Swaps in an antibody Fv against a Pseudomonas LytTR family protein

An aspartate on a target loop, lying close to one of the antibody's own aspartates, was the most distinctive residue of this site. The target was a LytTR family transcriptional regulator DNA-binding domain-containing protein from Pseudomonas.

Target: MKRTTVKALYRGKPVVWPVEQITHFQHADKYTVAHHIDGRELRLTDTIKVLADEFCRQFLLVNRGVLVARARIRQVMHAPERIEGAVYLEGVDNPLPCSRSRMPVVKDFLRCSA

Starting Fv: VH: QVQLQQSGADLVRPGASVKLSCTASGFIISKFDIHWVKQRPEQGLEWIGRIIAKKGEIKYAPKFQDKATLTADTSSNTAYLQLSSLTSEDTAVYYCGRLQSENSWGQGTTLTVSS VL: DIVMTQSQKLMSTSVGDRVSITCKASQIILFPVAWYQQKPGQSPKPLIYLGSNRQTGVPDRFTGSGSGTDFTLTINNVQSDDLADYFCLQHFKDPFTFGAGTKLELK

A model of the two together, with the target as the first chain:
């Protein structure tokens, strides 16, 4: 079962976003934040684990708490000043942390997508 | 859908200041790094600086540290480049843009500094 | 500052040719370069970002390659519409720096 939107309440009003407009999901404190390509953020009650399972075809888990749109991955590299690697997404100015154990998965994805 | 609309051409006198604008549509300007670039025919493209969305920090190229001031206004979704103590060397086309992923550039603003 | 050198300021070509425009960084950069096209009176047009990713709407005859200090924009099957100035940009370290440009013209 695959939904094509994420839904949440914002100031008591339902808000619905198509998943193809989401660049990534990131755990922040007590909730999951969905990041829209235009910069908007939406707080979700879904966990990263639930989202990763549900959207496994469209999104890739690159770090504990970081789930990125597969179609937007553009580069991955190891930043010299960081322990973790960095994933660069279309529509996201700053790289996202990629755990060392997930680096091979992302590199394989980019190689196969080329 | 993503667009950056810049203010129109300006003619100013030496010694004055000017504030150039860059209005975003299709995205929230304060959520992205906005860059400014200067272009003169014989000097090429020169990076002026950027506003870093993450912290609101501003980074300037050393050459522009005492010349340029970058600001942004979230309510109007507009970024600004202020240039002070204008001289003929400031006559150029100025661009705003997003440069760290798929690019979006404004159309450019021509500034002429004339005695 | 990282200096980006485009040693060929002017290149002459013919329609249908393959052209390689080079850009050399003054130090090793771990981050791929970007490439831009510009015609007289127009804004720079983005071609390549993050080294090899084509901007939306850019034909696949434009390719970016290279690493370390040596970077190349290759134009296959040159068209008359491709006659323009071409610039590289490094965005690995602040300040961002552009190459001085390479003009592509017909023989």
């Amino acid at each position: 079962m695959k939904r094509t939107t994420v839904k949440a309440l914002y100031r008591g009003k339902p808000v619905v976003w198509p998943v193809e407009q989401i660049t990534h999901f990131q755990h922040a404190d007590k909730y999951t934040v969905a990041h829209h390509i235009d910069g908007r953020e939406l707080r979700l009650t879904d966990t990263i684990k639930v989202l990763a399972d549900e959207f496994c075809r469209q999104f890739l888990l690159v770090n504990r708490g970081v789930l990125v749109a597969r179609a937007r991955i553009r580069q991955v590299m190891h930043a010299p000043e960081r322990i973790e690697g960095a994933v660069y997404l279309e529509g996201v100015d700053n790289p996202l942390p990629c755990s060392r154990s997930r680096m091979p998965v992302v590199k394989d994805f980019l190689r196969c997508s080329a | 859908q993503v667009q950056l609309q810049q203010s129109g051409a300006d003619l100013v006198r030496p010694g004055a200041s000017v504030k150039l604008s860059c209005t975003a549509s299709g995205f929230i300007i304060s959520k992205f790094d906005i860059h400014w670039v200067k272009q003169r025919p014989e000097q090429g493209l020169e990076w002026i600086g950027r506003i870093i969305a993450k912290k609101g920090e501003i980074k300037y190229a050393p050459k522009f540290q005492d010349k340029a001031t970058l600001t942004a206004d979230t309510s109007s979704n507009t970024a600004y480049l202020q240039l002070s103590s204008l001289t003929s060397e400031d006559t150029a086309v100025y661009y705003c843009g997003r440069l760290q992923s798929e690019n979006s550039w404004g159309q450019g603003t021509t500034l002429t500094v004339s005695s | 500052d990282i200096v980006m050198t485009q040693s060929q300021k002017l290149m002459s070509t013919s329609v249908g040719d393959r052209v390689s425009i080079t850009c050399k960084a003054s130090q090793i950069i771990l981050f791929p370069v970007a490439w831009y096209q510009q015609k007289p009176g127009q804004s720079p047009k983005p071609l390549i970002y993050l080294g090899s990713n084509r901007q939306t709407g850019v034909p696949d005859r434009f390719t970016g390659s290279g690493s370390g200090t040596d970077f190349t924009l290759t134009i296959n099957n040159v068209q008359s519409d491709d006659l323009a100035d071409y610039f590289c940009l490094q965005h690995f370290k602040d300040p961002f720096t552009f190459g001085a440009g390479t003009k592509l013209e017909l023989k």

All structures were predicted, and each effect reflects a computed assessment of the interface rather than a measurement. Numbering is sequential along each chain, with H: and L: marking the antibody's heavy and light chains and target residues left unprefixed. Each trial was compared with the template, the best design so far, and its swaps were dropped unless it became the new template.

At the start, the heavy chain met that aspartate, D93, along with D38, G39 and R40. The light chain covered the strand residues R74, M77 and Y88.

Trial 1. I to A at position H:28, R to P at H:98 and L to Y at L:50 had a strongly negative predicted effect. H:I28 in CDR-H1 had rested on R40, H:R98 in CDR-H3 had grazed G91 and D93, and L:L50 in CDR-L2 had lain against Y88. The variant could not be placed reliably, leaving the cause open.

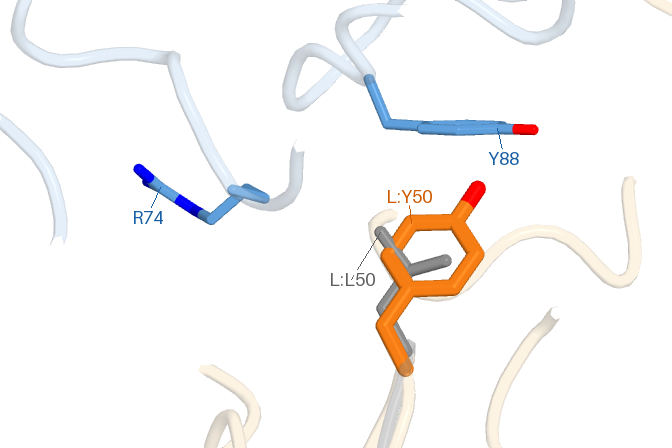
L to Y at L:50 near R74 and Y88, overlaid on the earlier pose, with the old side chain gray, the new orange and target residues blue. The close-ups each come from a single predicted structure, whose polar contacts are dashed; some don't hold up in repeat predictions, and the text doesn't count them.

Trial 2. For Y to D at position L:49, the predicted effect was strongly negative. This framework tyrosine had hydrogen-bonded and packed with R74, and the aspartate kept the packing and formed a salt bridge. Perhaps an acid sat poorly with E90 nearby, despite the attractive pairing.

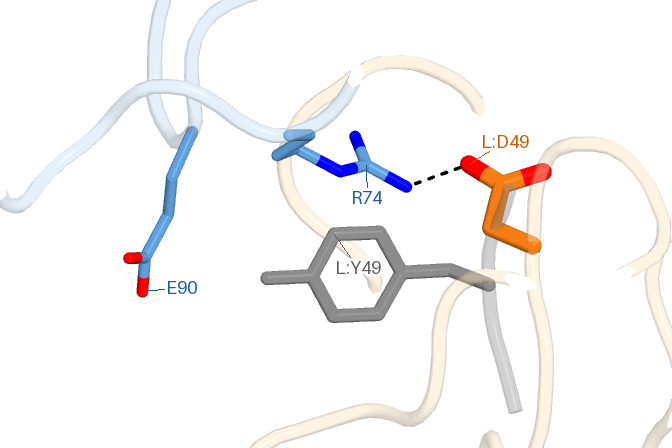
Y to D at L:49, with R74 and E90.

Trial 3. G to I at position H:26, in CDR-H1, was predicted to be neutral. Both residues only brushed D38, so the added bulk found little to grip. Elsewhere, H:R98 gained a salt bridge with D93 and L:P32 left M77.

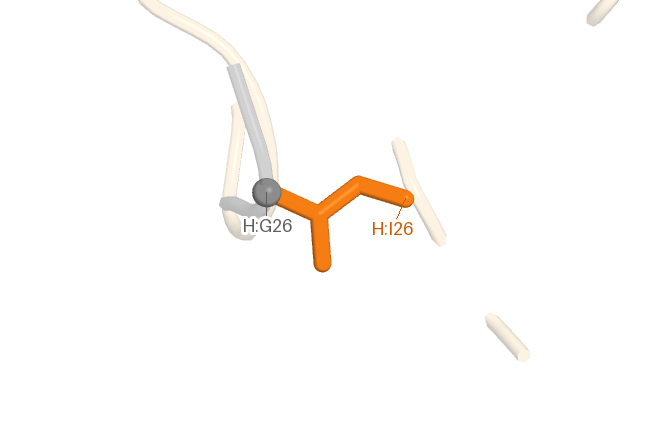
G to I at H:26, with no target residue close enough to draw.

Trial 4. F to Y at position H:27, F to L at H:32 and F to Y at L:31 together gave a strongly negative prediction. Both CDR-H1 rings had lain against D38, with H:F32 also covering G39 and D93, while L:F31 in CDR-L1 had met M77 and Y88. No trustworthy pose emerged to separate the swaps.

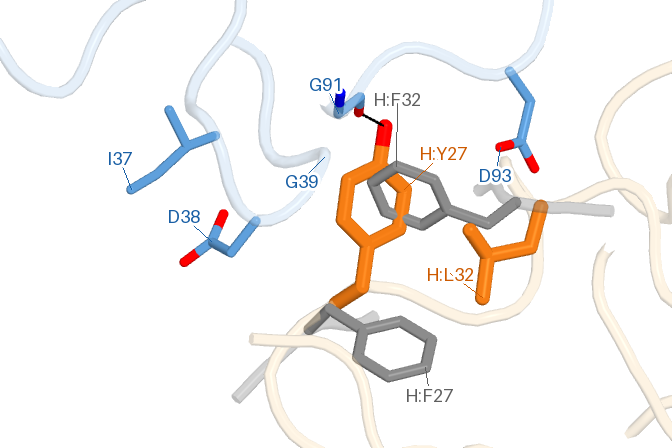
F to Y at H:27 and F to L at H:32, with D38, G39 and D93.

Trial 5. The predicted effect of I to Y at position H:28, Q to N at H:100 and F to Y at L:31 was strongly negative. H:Y28 kept the main-chain hydrogen bond to D38, and H:N100 in CDR-H3 added a bond to the D93 backbone. L:Y31 held Y88 but lost M77, a hydrophobic contact that may have mattered, though no swap was isolated.

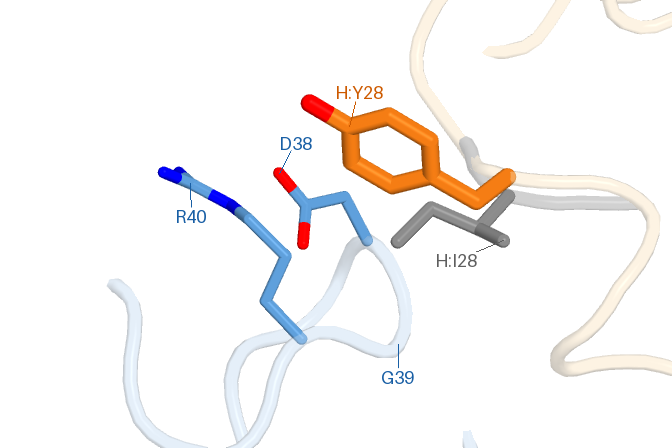
I to Y at H:28, with D38, G39 and R40.

Trial 6. D to R at position H:33, in CDR-H1, proved strongly negative in the prediction. The aspartate had bonded to D93 through its backbone, despite their like charges. Arginine kept that bond and added others to the D93 backbone and N94, but the pose shifted and H:Q100 came off D93. The long side chain probably did not fit the original arrangement.

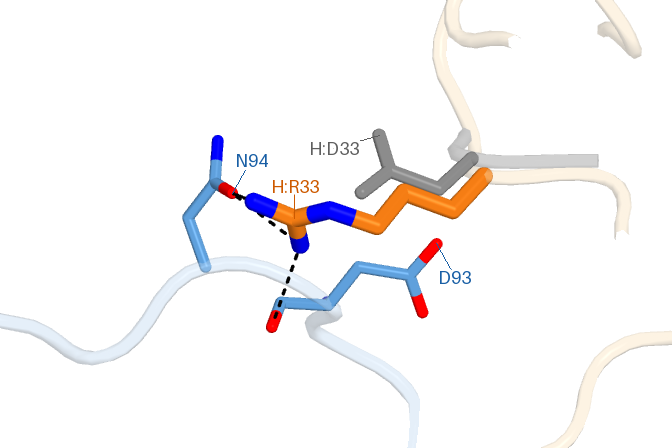
D to R at H:33, with D93 and N94.

Trial 7. With D to E at position H:33, K to S at H:54 and Q to G at H:100, the predicted effect was strongly negative. H:D33 and H:Q100 had both engaged D93, while H:K54 in CDR-H2 had only skimmed N94. The variant's placement was too uncertain to read new contacts.

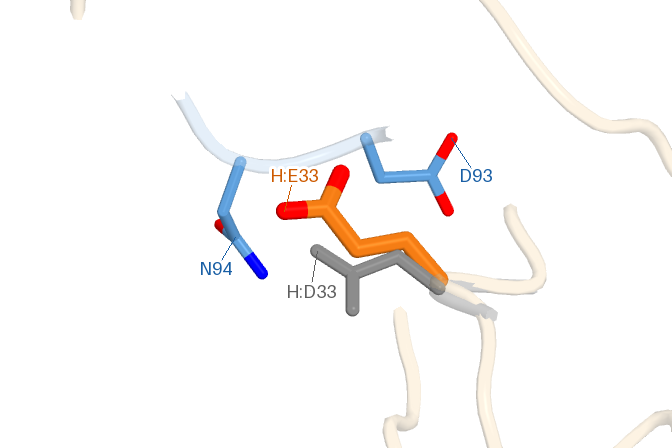
D to E at H:33, overlaid on the earlier pose, with D93 and N94.

Trial 8. D to S at position H:33, Q to I at H:100 and Y to L at L:49 came out neutral in the prediction. Serine kept the backbone bond to D93 without the like charge, while H:I100 and L:L49 lost their predecessors' contacts with D93 and R74. Gains and losses may have cancelled. Here, at least, the tyrosine was dispensable.

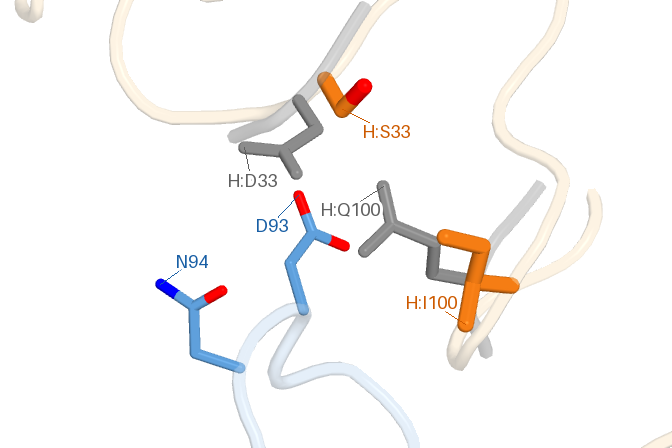
D to S at H:33 and Q to I at H:100, with D93 and N94.

Trial 9. Q to H at position H:100, P to H at L:32 and N to D at L:53 had a sharply negative predicted effect. The original residues had touched D93, M77 and R74 respectively, with L:N53 in CDR-L2 also bonding to the R74 backbone. Without a dependable pose, no single swap could be blamed.

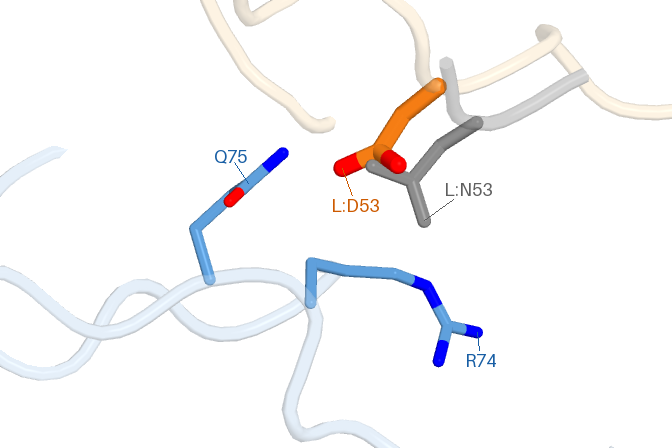
N to D at L:53, with R74 and Q75.

Trial 10. For S to L at position H:101, in CDR-H3, the prediction was strongly negative. Serine had sat lightly against L89, G91, V92 and D93. Leucine pressed on Y88 and D93, and L:N53 lost its packing on R74, suggesting too much bulk beside this loop.

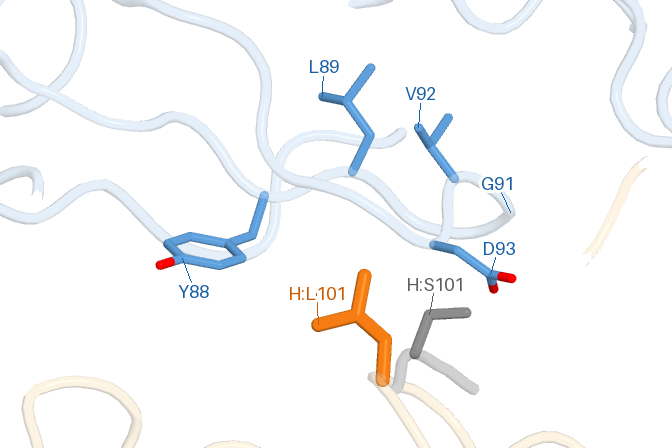
S to L at H:101, with Y88, L89, V92 and D93.

Trial 11. I to R at position H:28, R to Y at H:98 and N to D at L:53 gave a strongly negative predicted effect. H:I28 had packed on R40, where another arginine might be repelled, while H:R98 had grazed D93 and L:N53 had held R74. No reliable pose was available to check that idea.

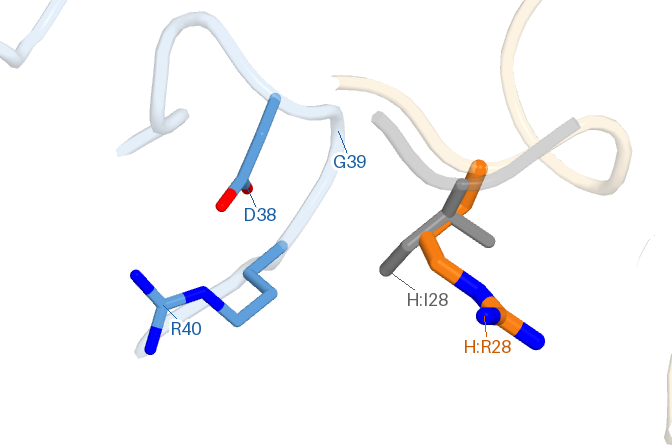
I to R at H:28, overlaid on the earlier pose, with D38, G39 and R40.

Trial 12. L to D at position L:30, in CDR-L1, had a positive predicted effect and became the template. Both residues merely grazed M77, so their contacts did not explain the gain. An exposed edge position may simply have suited a charged side chain better.

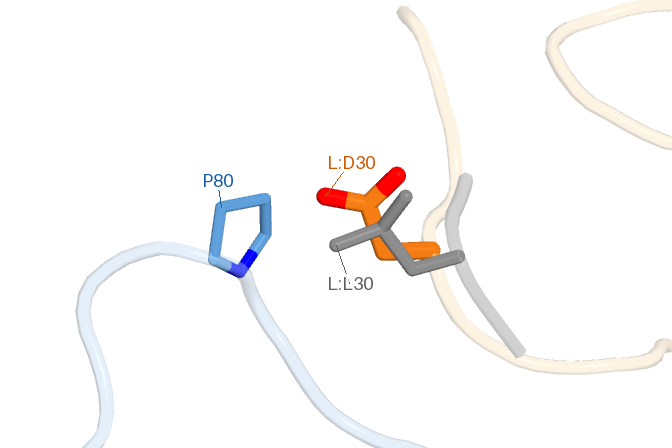
L to D at L:30, with P80.

Trial 13. The predicted effect of S to T at position H:101, F to A at L:31 and P to L at L:32 was positive, and all three entered the template. H:S101 had by then bonded to the L89 and V92 backbone, whereas threonine leaned on E90. L:A31 moved to Q75, L:L32 took on Y88 as well as M77, and L:D30 settled against M77. Leucine seemed to inherit the phenylalanine's hydrophobic role, although the credit could not be divided.

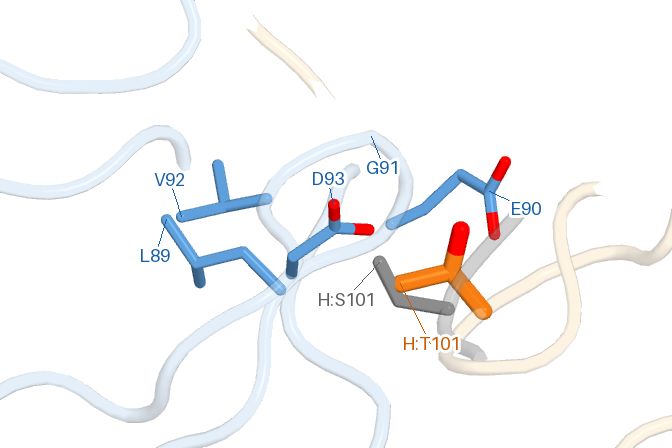
S to T at H:101, with the stretch from L89 to D93.

Trial 14. K to E at position H:54, Q to H at L:55 in CDR-L2 and F to Y at L:92 in CDR-L3 were jointly negative in the prediction. H:K54 had skimmed N94, and none of the new residues held a lasting contact. H:E102 and L:Y49 lost the hydrogen bonds they had been making to E90, so the cost may have been indirect.

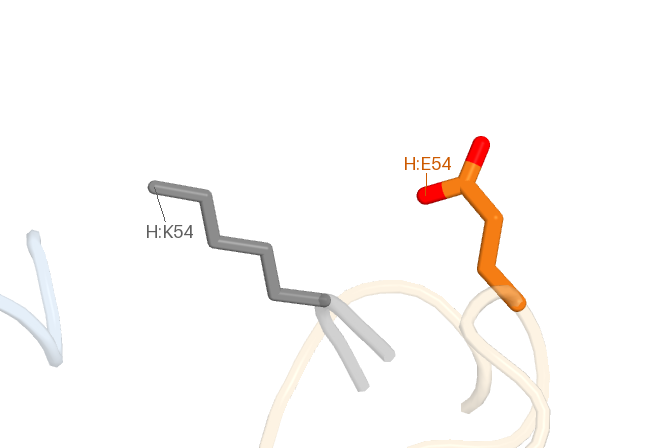
K to E at H:54, with the old binder overlaid on the new pose and no target residue close enough to draw.

Trial 15. D to S at position H:33, T to S at H:101 and E to R at H:102 yielded a negative predicted effect. H:S33 kept its bond to D93, and H:S101 bonded to the L89, G91 and V92 backbone. In CDR-H3, H:R102 traded a backbone bond to E90 for a salt bridge and reached I37 and G91. The better-matched charges apparently did not compensate as H:Q100 left D93 and L:Y49 left E90.

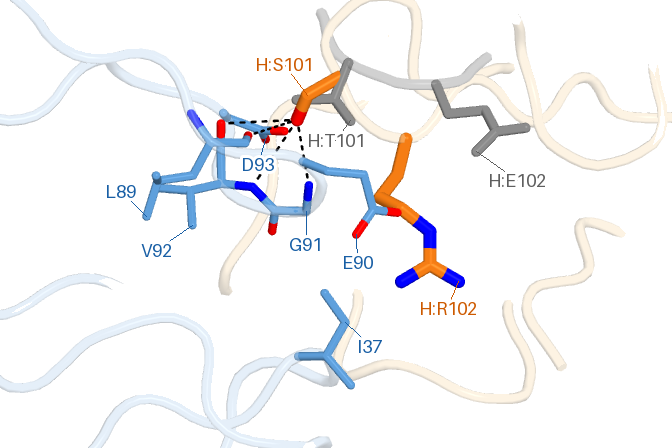
T to S at H:101 and E to R at H:102, with I37, L89, E90, G91 and V92.

Trial 16. For D to Q at position H:33, the predicted effect was negative. Glutamine removed the like charge, kept the backbone bond, packed on D93 and bonded to N94. Yet H:Q100 came off D93, as it had with arginine here, and both hydrogen bonds to E90 disappeared. Extra length again appeared to disturb neighbouring contacts.

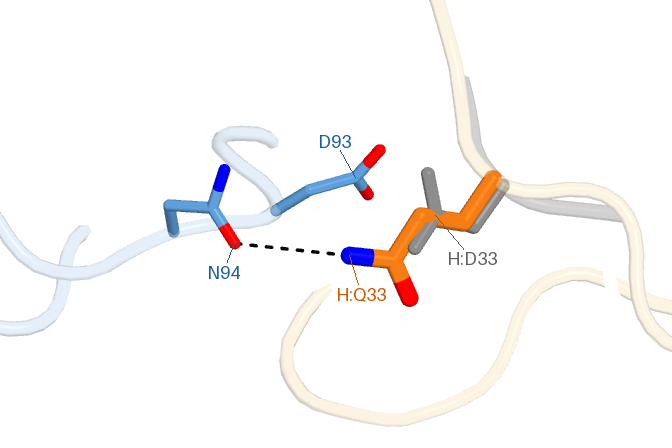
D to Q at H:33, with D93 and N94.

Trial 17. D to P at position L:30, N to D at L:53 and F to L at L:92 drew a strongly negative prediction. Proline loosened the contact with M77, and L:92 stayed out of reach. L:D53 still lay against R74 but lost the bond to its backbone, plausibly because a carboxylate cannot donate a hydrogen bond. L:Y49 also lost its bond to R74, and H:T101 slipped off E90.

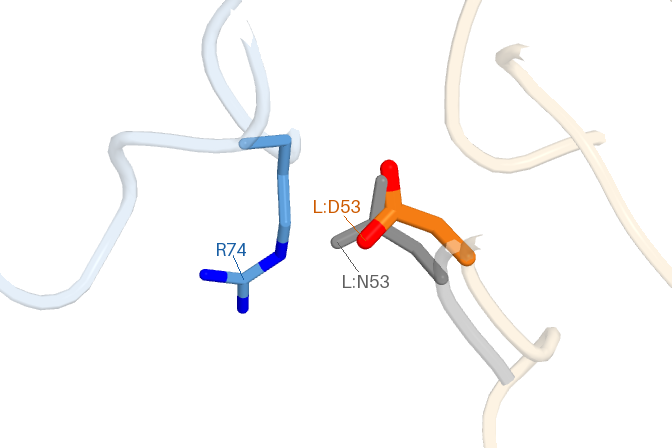
N to D at L:53, with R74.

The best design was that of trial 13, carrying L:D30, L:A31, L:L32 and H:T101. Its interface was predicted with confidence, and the modelled effect relative to the start was strongly positive.

Final Fv: VH: QVQLQQSGADLVRPGASVKLSCTASGFIISKFDIHWVKQRPEQGLEWIGRIIAKKGEIKYAPKFQDKATLTADTSSNTAYLQLSSLTSEDTAVYYCGRLQTENSWGQGTTLTVSS VL: DIVMTQSQKLMSTSVGDRVSITCKASQIIDALVAWYQQKPGQSPKPLIYLGSNRQTGVPDRFTGSGSGTDFTLTINNVQSDDLADYFCLQHFKDPFTFGAGTKLELK

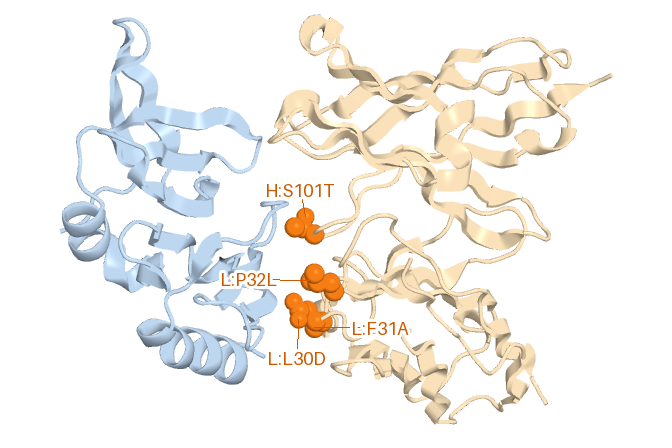
The final complex, with the target pale blue, the binder pale orange and side chains that differ from the start as orange spheres.

The predictions favored keeping H:F27, H:I28, H:K31 and H:F32 against D38 to R40, although none was varied alone. Along E90 to D93, they favored a short side chain at H:33, glutamine at H:100, a small hydroxyl residue at H:101, and the bonds from H:E102 and L:Y49 to E90. On the strands, they favored hydrophobic cover for M77 and Y88 from L:32 and L:50, a small residue at L:31, aspartate at L:30, and neutral hydrogen-bonding partners for R74.

They disfavored long side chains at H:33, leucine at H:101 and aspartate at L:49, and probably at L:53, where it appeared only in combinations. Matching charges was a poor guide here, as the best predicted design kept acids beside both E90 and D93.